# Nanobody variants against an NAD(P)-binding domain-containing protein

The target was an NAD(P)-binding domain-containing protein from Mesangiospermae.

Target sequence: MSGKVVCVTGASGYIASWLVKLLLQKGYAVKGSVRDPEEPKKTEHLRQLEGANERLHLLKGNLLEGFI

Starting nanobody, numbered sequentially along the chain: QVQLQESGGGLVQAGGSLRLSCAASERIDSDDIMGWFRQGPGKEREFAAAIIWGDGSTYYADSVKGRFTISRDNDKNTVYLQMNSLKPDDTAVYYCAAILLPPTSSGSELTPNIYWGQGTQVTVSS

The predicted pose of the binder on its target:
Amino acid sequence: MSGKVVCVTGASGYIASWLVKLLLQKGYAVKGSVRDPEEPKKTEHLRQLEGANERLHLLKGNLLEGFI
Amino acid sequence: QVQLQESGGGLVQAGGSLRLSCAASERIDSDDIMGWFRQGPGKEREFAAAIIWGDGSTYYADSVKGRFTISRDNDKNTVYLQMNSLKPDDTAVYYCAAILLPPTSSGSELTPNIYWGQGTQVTVSS
Repeated sequence: MSGKVVCVTGASGYIASWLVKLLLQKGYAVKGSVRDPEEPKKTEHLRQLEGANERLHLLKGNLLEGFI
Repeated sequence: QVQLQESGGGLVQAGGSLRLSCAASERIDSDDIMGWFRQGPGKEREFAAAIIWGDGSTYYADSVKGRFTISRDNDKNTVYLQMNSLKPDDTAVYYCAAILLPPTSSGSELTPNIYWGQGTQVTVSS
């Protein structure tokens, strides 16, 4: 489990944020794409998740390049 | 592609029970997740319950804890949702979801594949 990274697009979305929470609980590192990683209203619920300080990385999404 | 077939929805009086089933068309591996989401009238689709296929760990939304129980039958590739003490607020279309993580080597990045069923209506009358 350690060293594995799971990529989640639209991480601030309702369904995707639940998936982020579960993956962090399982011990994965998570790269989540969001529209604006610095907009607290859209990201604070993610950054407060258990394990997020260490293993969650929010990245600005680019629809043309895709986040996979 | 994984196809998911839900069944078990229907009309029930408040306080009643229903059991939903969802069969997957392909084998679910130990790291994969199956679960249930629901969408009530005028609401966004929300998480209800999930199970980790291999170890059987379960997760529930606060709104259903203590009333709903998710379980699986590995041999039948089937997940179940036992819904007890139903309330009118539980009225929704319930969607089965399968979240498949591809196998990895050390250091690889994984992108989950998410598959949805067609939904089954649950209506709880007062």

All structures and binding outcomes below were computed predictions, not measurements.

## 1. Thr104→Ser

Thr104, in the binder's CDR3, hydrogen-bonded to target Lys4. With serine there, the variant ranked about level with the starting design, which remained the incumbent. Ser104 still reached Lys4, through a hydrogen bond involving the backbone, so threonine's methyl group probably mattered little.

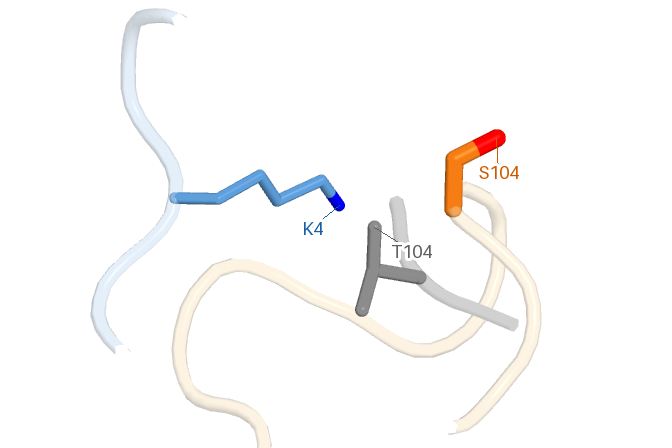
Thr104→Ser beside target Lys4, with the old side chain gray, the new one orange and the target blue. Here and below, any dashes link polar atoms that lie close in one sampled model; a bond that most other predictions lack is treated as absent in the text.

## 2. Pro112→Ile

This swap replaced a CDR3 proline that rested against target Val6, on a strand, and Leu19, on a helix. The variant came out behind in the prediction. It could not be placed reliably on the target, perhaps because a branched side chain needed more room than the site offered.

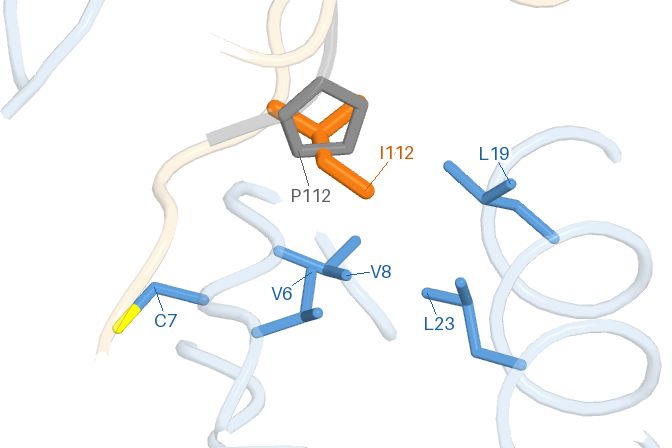
Pro112→Ile with target Val6, Cys7, Val8, Leu19 and Leu23.

## 3. Leu110→Lys

Leu110 in CDR3 paired its backbone with target Val5 and Cys7 and leaned on target Val6. The lysine variant was predicted to bind more tightly and became the incumbent.

Lys110 kept the backbone pairing but not the Val6 packing. Elsewhere, binder Phe47 gained a backbone hydrogen bond to target Tyr14, and binder Asp55 a salt bridge to target Lys26. Strand pairing apparently did not need a hydrophobic side chain here, and the benefit may have been indirect.

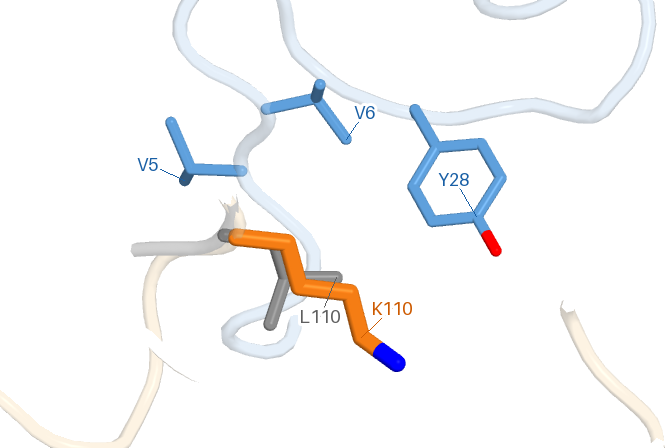
Leu110→Lys with target Val5, Val6 and Tyr28.

## 4. Ile114→Leu

CDR3 residue Ile114 only grazed target Leu19. Swapping it for its isomer left the ranking essentially unchanged, and the incumbent stayed. Leu114 lay against target Phe67 instead, which suggested an even trade of hydrophobic contacts.

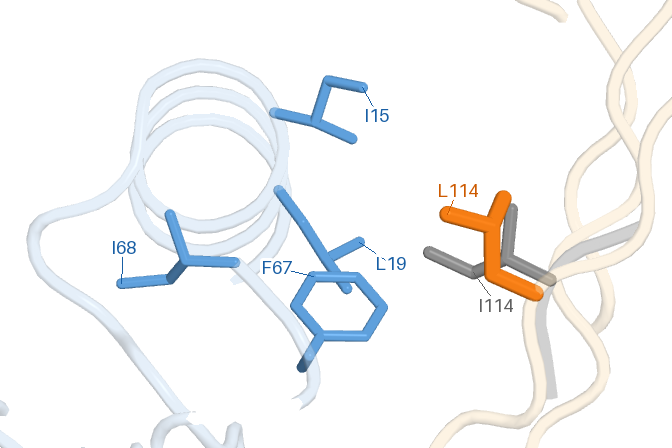
Ile114→Leu with target Ile15, Leu19, Phe67 and Ile68.

## 5. Pro112→Ala

The CDR3 proline against target Val6 and Leu19 was changed to alanine. This variant ranked higher and took over as the incumbent.

Ala112 formed a backbone-to-backbone hydrogen bond with target Cys7, while binder Glu109 and Ile114 gained packing against target Lys31 and Leu19, respectively. Proline has no amide hydrogen to donate, so alanine probably extended the strand pairing while staying small enough to fit.

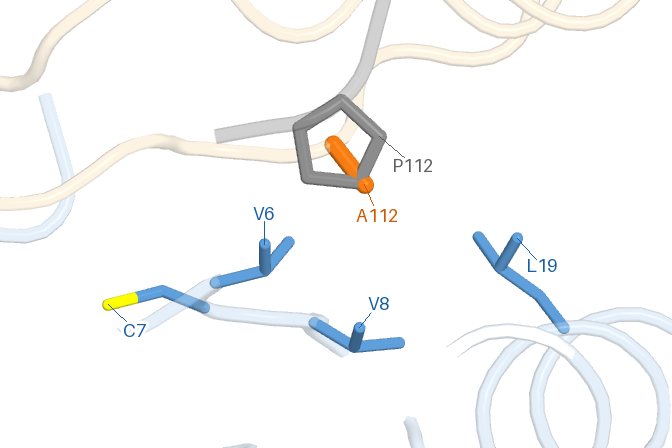
Pro112→Ala with target Val6, Cys7, Val8 and Leu19.

## 6. Ile99→Phe/Leu101→Lys

In CDR3, Ile99 sat against target Trp18 and Leu19, and Leu101 lightly brushed target Val6 and Tyr28. The double swap fell far behind the incumbent in the prediction. No dependable binding geometry emerged. The ring may have crowded the target helix, or lysine may have brought charge into a nonpolar area, but the two effects could not be separated.

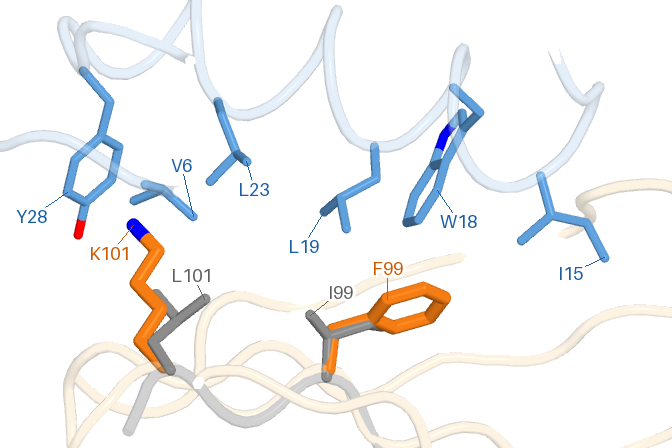
Ile99→Phe/Leu101→Lys laid onto the incumbent's pose, with target Val6, Trp18, Leu19 and Tyr28.

## 7. Asp55→Ile/Ile99→Val

Asp55 in CDR2 formed a salt bridge with target Lys26, and CDR3's Ile99 contacted target Trp18 and Leu19. Together the swaps were predicted to bind more weakly and were dropped. Ile55 found no lasting partner, and the shorter Val99 kept only Leu19. Losing either the charge pair or the tryptophan contact could have been responsible.

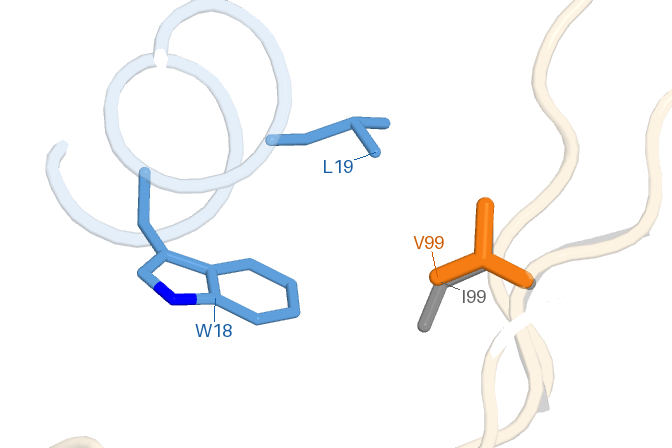
Ile99→Val with target Trp18 and Leu19.

## 8. Tyr59→Phe

Tyr59 in CDR2 lay against Leu22 on the target helix. Removing its hydroxyl made no clear difference to the ranking, so tyrosine stayed. Phe59 held the same contact, suggesting that the hydroxyl was dispensable. A new salt bridge from binder Asp31 to target Lys4 brought no evident advantage.

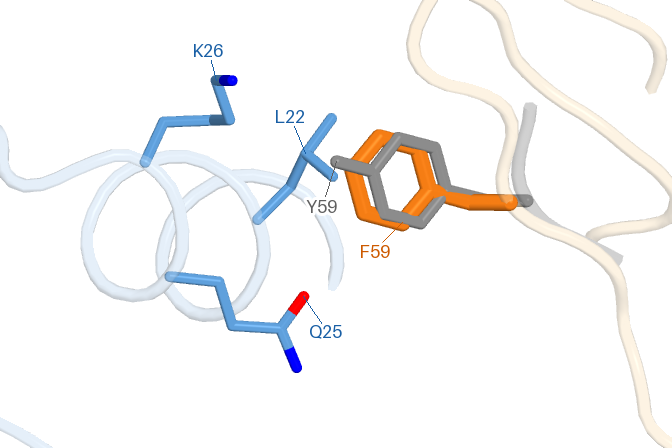
Tyr59→Phe with target Leu22, Gln25 and Lys26.

## 9. Leu101→Ile

Leu101 in CDR3 made only glancing contact with target Val6 and Tyr28. The isoleucine variant ranked far lower than the incumbent. Yet Ile101 packed against Tyr28, binder Asp31 paired with target Lys4, and binder Arg45 met target Ile15. These contacts did not explain the drop, although branching next to the backbone may have disturbed the loop.

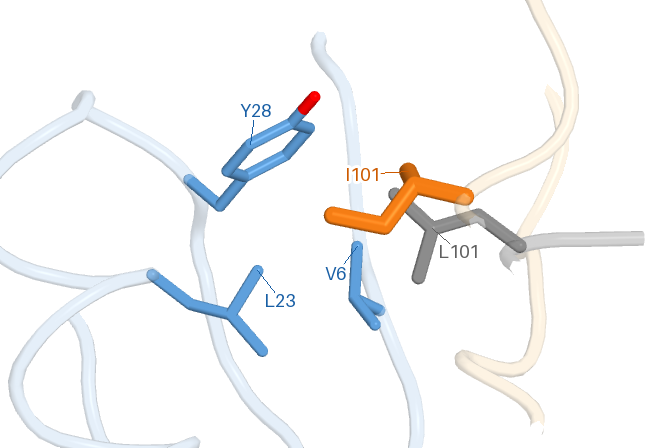
Leu101→Ile with target Val6, Leu23 and Tyr28.

## 10. Tyr59→Lys

Lysine replaced the CDR2 tyrosine that covered target Leu22. This variant was predicted to bind much more weakly, and its position on the target was uncertain. A positive charge probably suited neither the nonpolar Leu22 nor the nearby target Lys26.

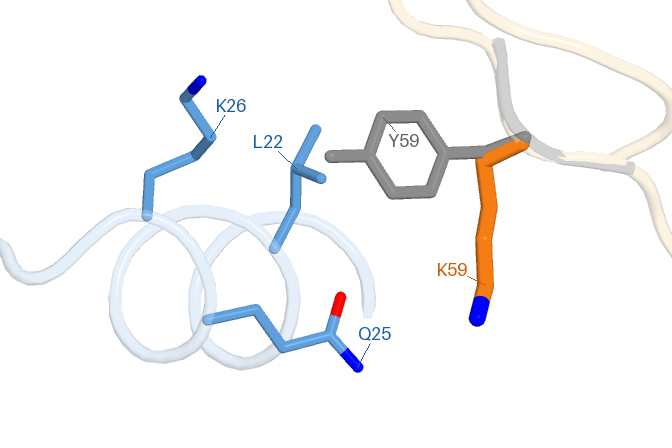
Tyr59→Lys laid onto the incumbent's pose, with target Leu22, Gln25 and Lys26.

## 11. Ala112→Leu

Ala112 in CDR3 was hydrogen-bonded to the backbone of target Cys7. Enlarging it to leucine put the variant far behind in the prediction, with no trustworthy model of the complex. Leucine can donate the same backbone bond, so, as with isoleucine earlier, bulk between the target's strand and helix was the likely problem.

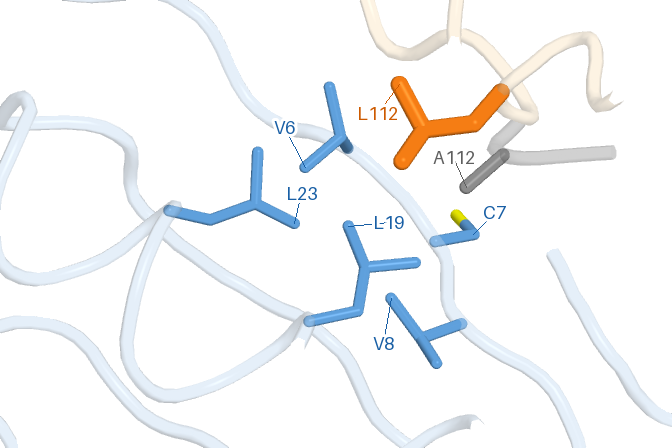
Ala112→Leu with target Val6, Cys7, Val8, Leu19 and Leu23.

## 12. Glu109→Asp/Thr111→Ser

Glu109 lay along target Val5 and Lys31 and formed a salt bridge with the latter, while Thr111 skimmed target Cys7 and Ile68. With both CDR3 side chains trimmed, the variant ranked far lower.

Asp109 kept its Lys31 contacts but lost Val5, and Ser111 sat against Cys7. Binder Leu101 gained packing with target Leu23 and Tyr28, and binder Pro102 a backbone hydrogen bond to target Lys4. The loop may have settled less favorably, though neither swap could be blamed alone.

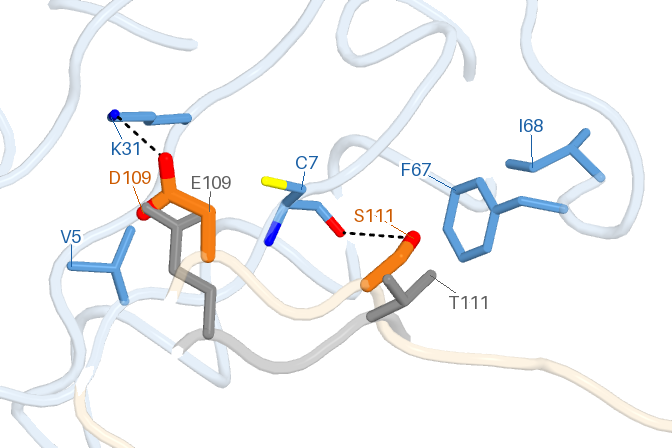
Glu109→Asp/Thr111→Ser with target Val5, Cys7, Lys31, Phe67 and Ile68.

## 13. Lys110→Trp

Lys110 in CDR3 held target Val5 and Cys7 through backbone hydrogen bonds. Tryptophan came out behind in the prediction. It preserved those bonds and added packing against target Lys4, while binder Arg45 reached target Ile15. The contacts gave no clear cause, but lysine had now outranked two hydrophobic residues, suggesting a preference for a flexible, polar side chain.

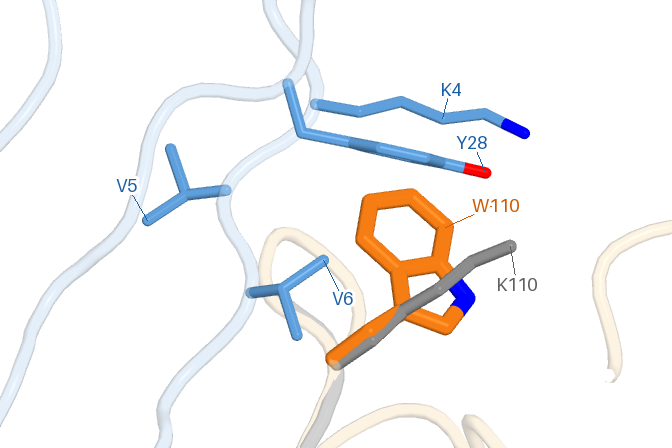
Lys110→Trp with target Lys4, Val5, Val6 and Tyr28.

## 14. Asn113→Lys

Asn113 in CDR3 had no persistent contact with the target. The lysine variant was predicted to bind more tightly and was carried forward as the incumbent. Lys113 had no steady partner either, so direct contacts could not account for the gain. An effect on loop shape or overall charge was possible.

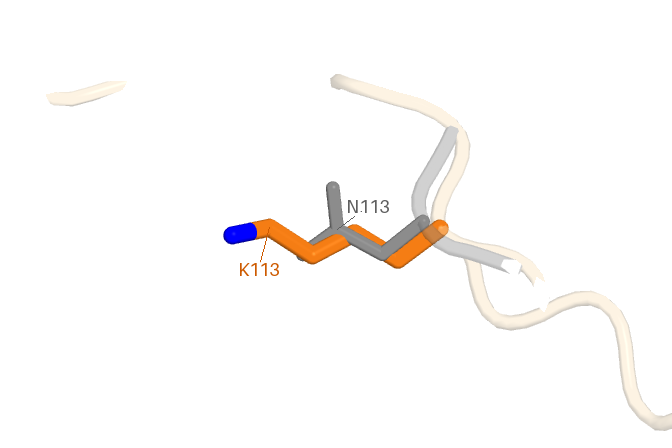
Asn113→Lys, with no target residue near enough to be drawn.

## 15. Ile33→Pro

Ile33 in CDR1 pressed against target Leu22. With proline in its place, the variant ranked far below the incumbent.

Pro33 still touched Leu22, but binder Phe47 lost its backbone hydrogen bond to target Tyr14. Binder Arg45, Leu101 and Ala112 gained packing with target Ile15, Tyr28 and Leu19, respectively. Proline's constrained backbone may have altered how the nanobody sat on the helix.

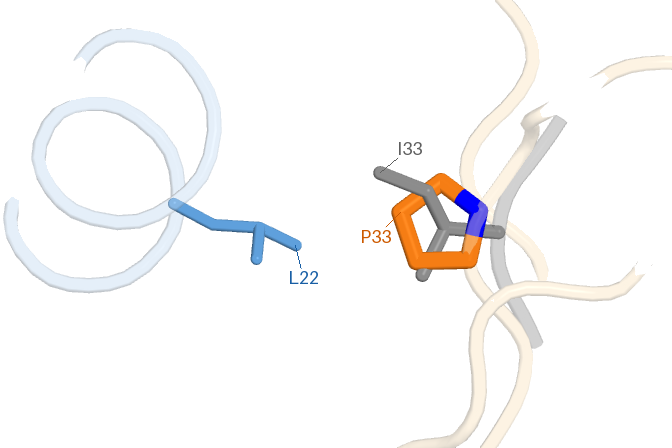
Ile33→Pro with target Leu22.

## 16. Ser57→Asp/Thr111→Ile

Ser57 in CDR2 scarcely reached target Lys26, and Thr111 in CDR3 had only marginal contact with target Val6 and Cys7. The pair came out ahead in the prediction, and this variant became the incumbent.

Asp57 joined binder Asp55 in forming salt bridges to Lys26, while Ile111 nestled against target Cys7 and Phe67. Both charge pairing and added hydrophobic contact were plausible contributors, but neither swap was tested alone.

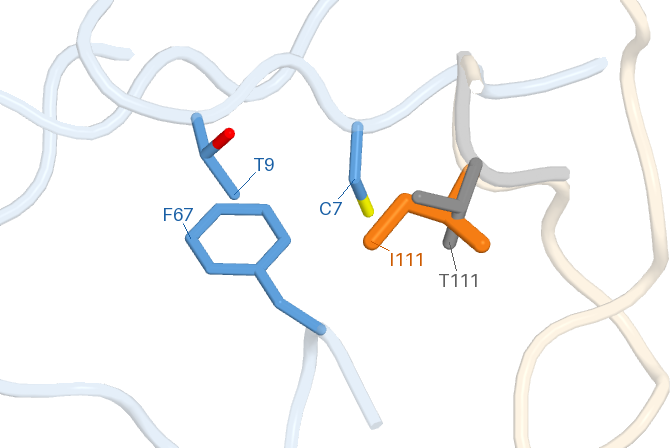
Thr111→Ile with target Cys7, Thr9 and Phe67.

## 17. Tyr59→Asn

The CDR2 tyrosine against target Leu22 was swapped for a small, neutral amide. The variant ranked about the same and was not adopted. Asn59 only brushed target Leu22 and Gln25, and binder Ile111 lost contact with target Phe67. The ring thus seemed unnecessary in this incumbent, pointing to charge as the likelier trouble with the earlier lysine.

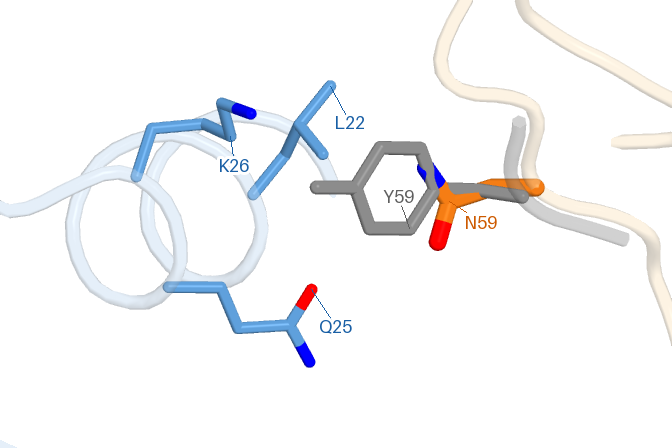
Tyr59→Asn with target Leu22, Gln25 and Lys26.

## 18. Asp55→Asn/Ile111→Ser

CDR2's Asp55 paired with target Lys26, and CDR3's Ile111 contacted target Cys7 and Phe67. Changing both gave a variant predicted to bind far more weakly.

Asn55 had no stable contact, and Ser111 kept only Cys7. Binder Ile52 lost its packing with Lys26, and binder Lys110 lost its backbone bond to target Val5 and its packing with target Val6. Binder Leu101 and Pro102 gained the same contacts as in variant 12, which also carried Ser111. Serine there may therefore have shifted the loop, although the lost salt bridge could also have mattered.

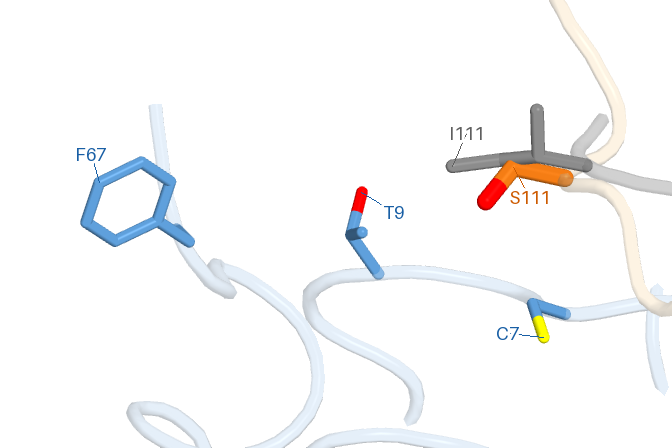
Ile111→Ser with target Cys7, Thr9 and Phe67.

## 19. Asp57→Thr/Ala112→Tyr

Asp57 in CDR2 formed a salt bridge with target Lys26, and Ala112 in CDR3 bonded to the backbone of target Cys7. The variant ranked far lower, leaving the incumbent in place. Its binding mode could not be modelled with confidence. Crowding by tyrosine would fit the other bulky swaps at 112, but removing the acid may have contributed.

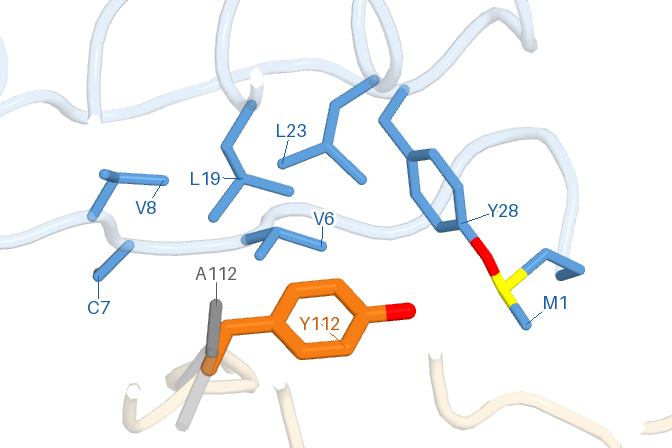
Ala112→Tyr with target Val6, Cys7, Val8, Leu19, Leu23 and Tyr28.

## The resulting design

The best design was variant 16, which carried Ser57→Asp/Leu110→Lys/Thr111→Ile/Pro112→Ala/Asn113→Lys. It ranked far higher than the starting nanobody, and its interface was predicted with confidence.

Final sequence: QVQLQESGGGLVQAGGSLRLSCAASERIDSDDIMGWFRQGPGKEREFAAAIIWGDGDTYYADSVKGRFTISRDNDKNTVYLQMNSLKPDDTAVYYCAAILLPPTSSGSEKIAKIYWGQGTQVTVSS

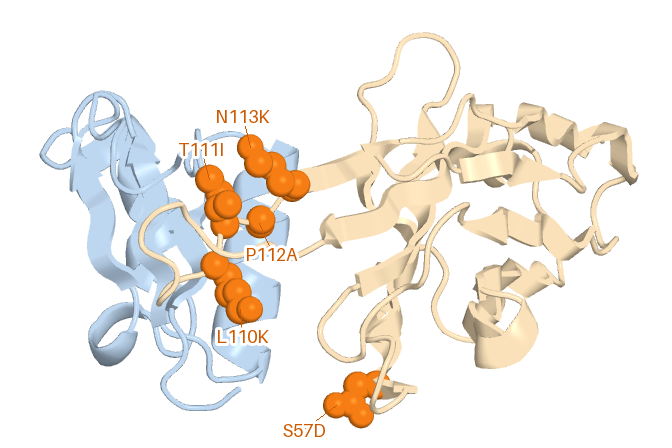
The final complex, with the target pale blue, the binder pale orange and the side chains that differ from the start as orange spheres.

## What this target wants from a binder

The predictions favored a CDR3 that paired with the target strand at Val5 and Cys7 through the backbones of binder positions 110 and 112. Lysine did best at 110, and 112 preferred alanine, which is small and has a free amide hydrogen. Alongside, binder Glu109 paired with target Lys31, and binder Ile111 covered target Cys7 and Phe67. Binder Lys113 was favored without an evident contact.

On the target helix, Ile15, Trp18, Leu19 and Leu22 were met by nonpolar and aromatic binder residues: Ile33, Phe37, Phe47, Ala50, Tyr59, Ile99 and Trp116. Of these, position 59 tolerated phenylalanine or asparagine. The favored design also placed acids at 55 and 57 beside target Lys26, though the evidence for binder positions 55, 57, 99, 109 and 111 came only from paired swaps.

The predictions disfavored bulk at binder position 112, lysine at 59, proline at 33, isoleucine at 101 and tryptophan at 110. Paired swaps that removed an acid facing target Lys26, resized binder Ile99 or put serine at 111 also ranked lower.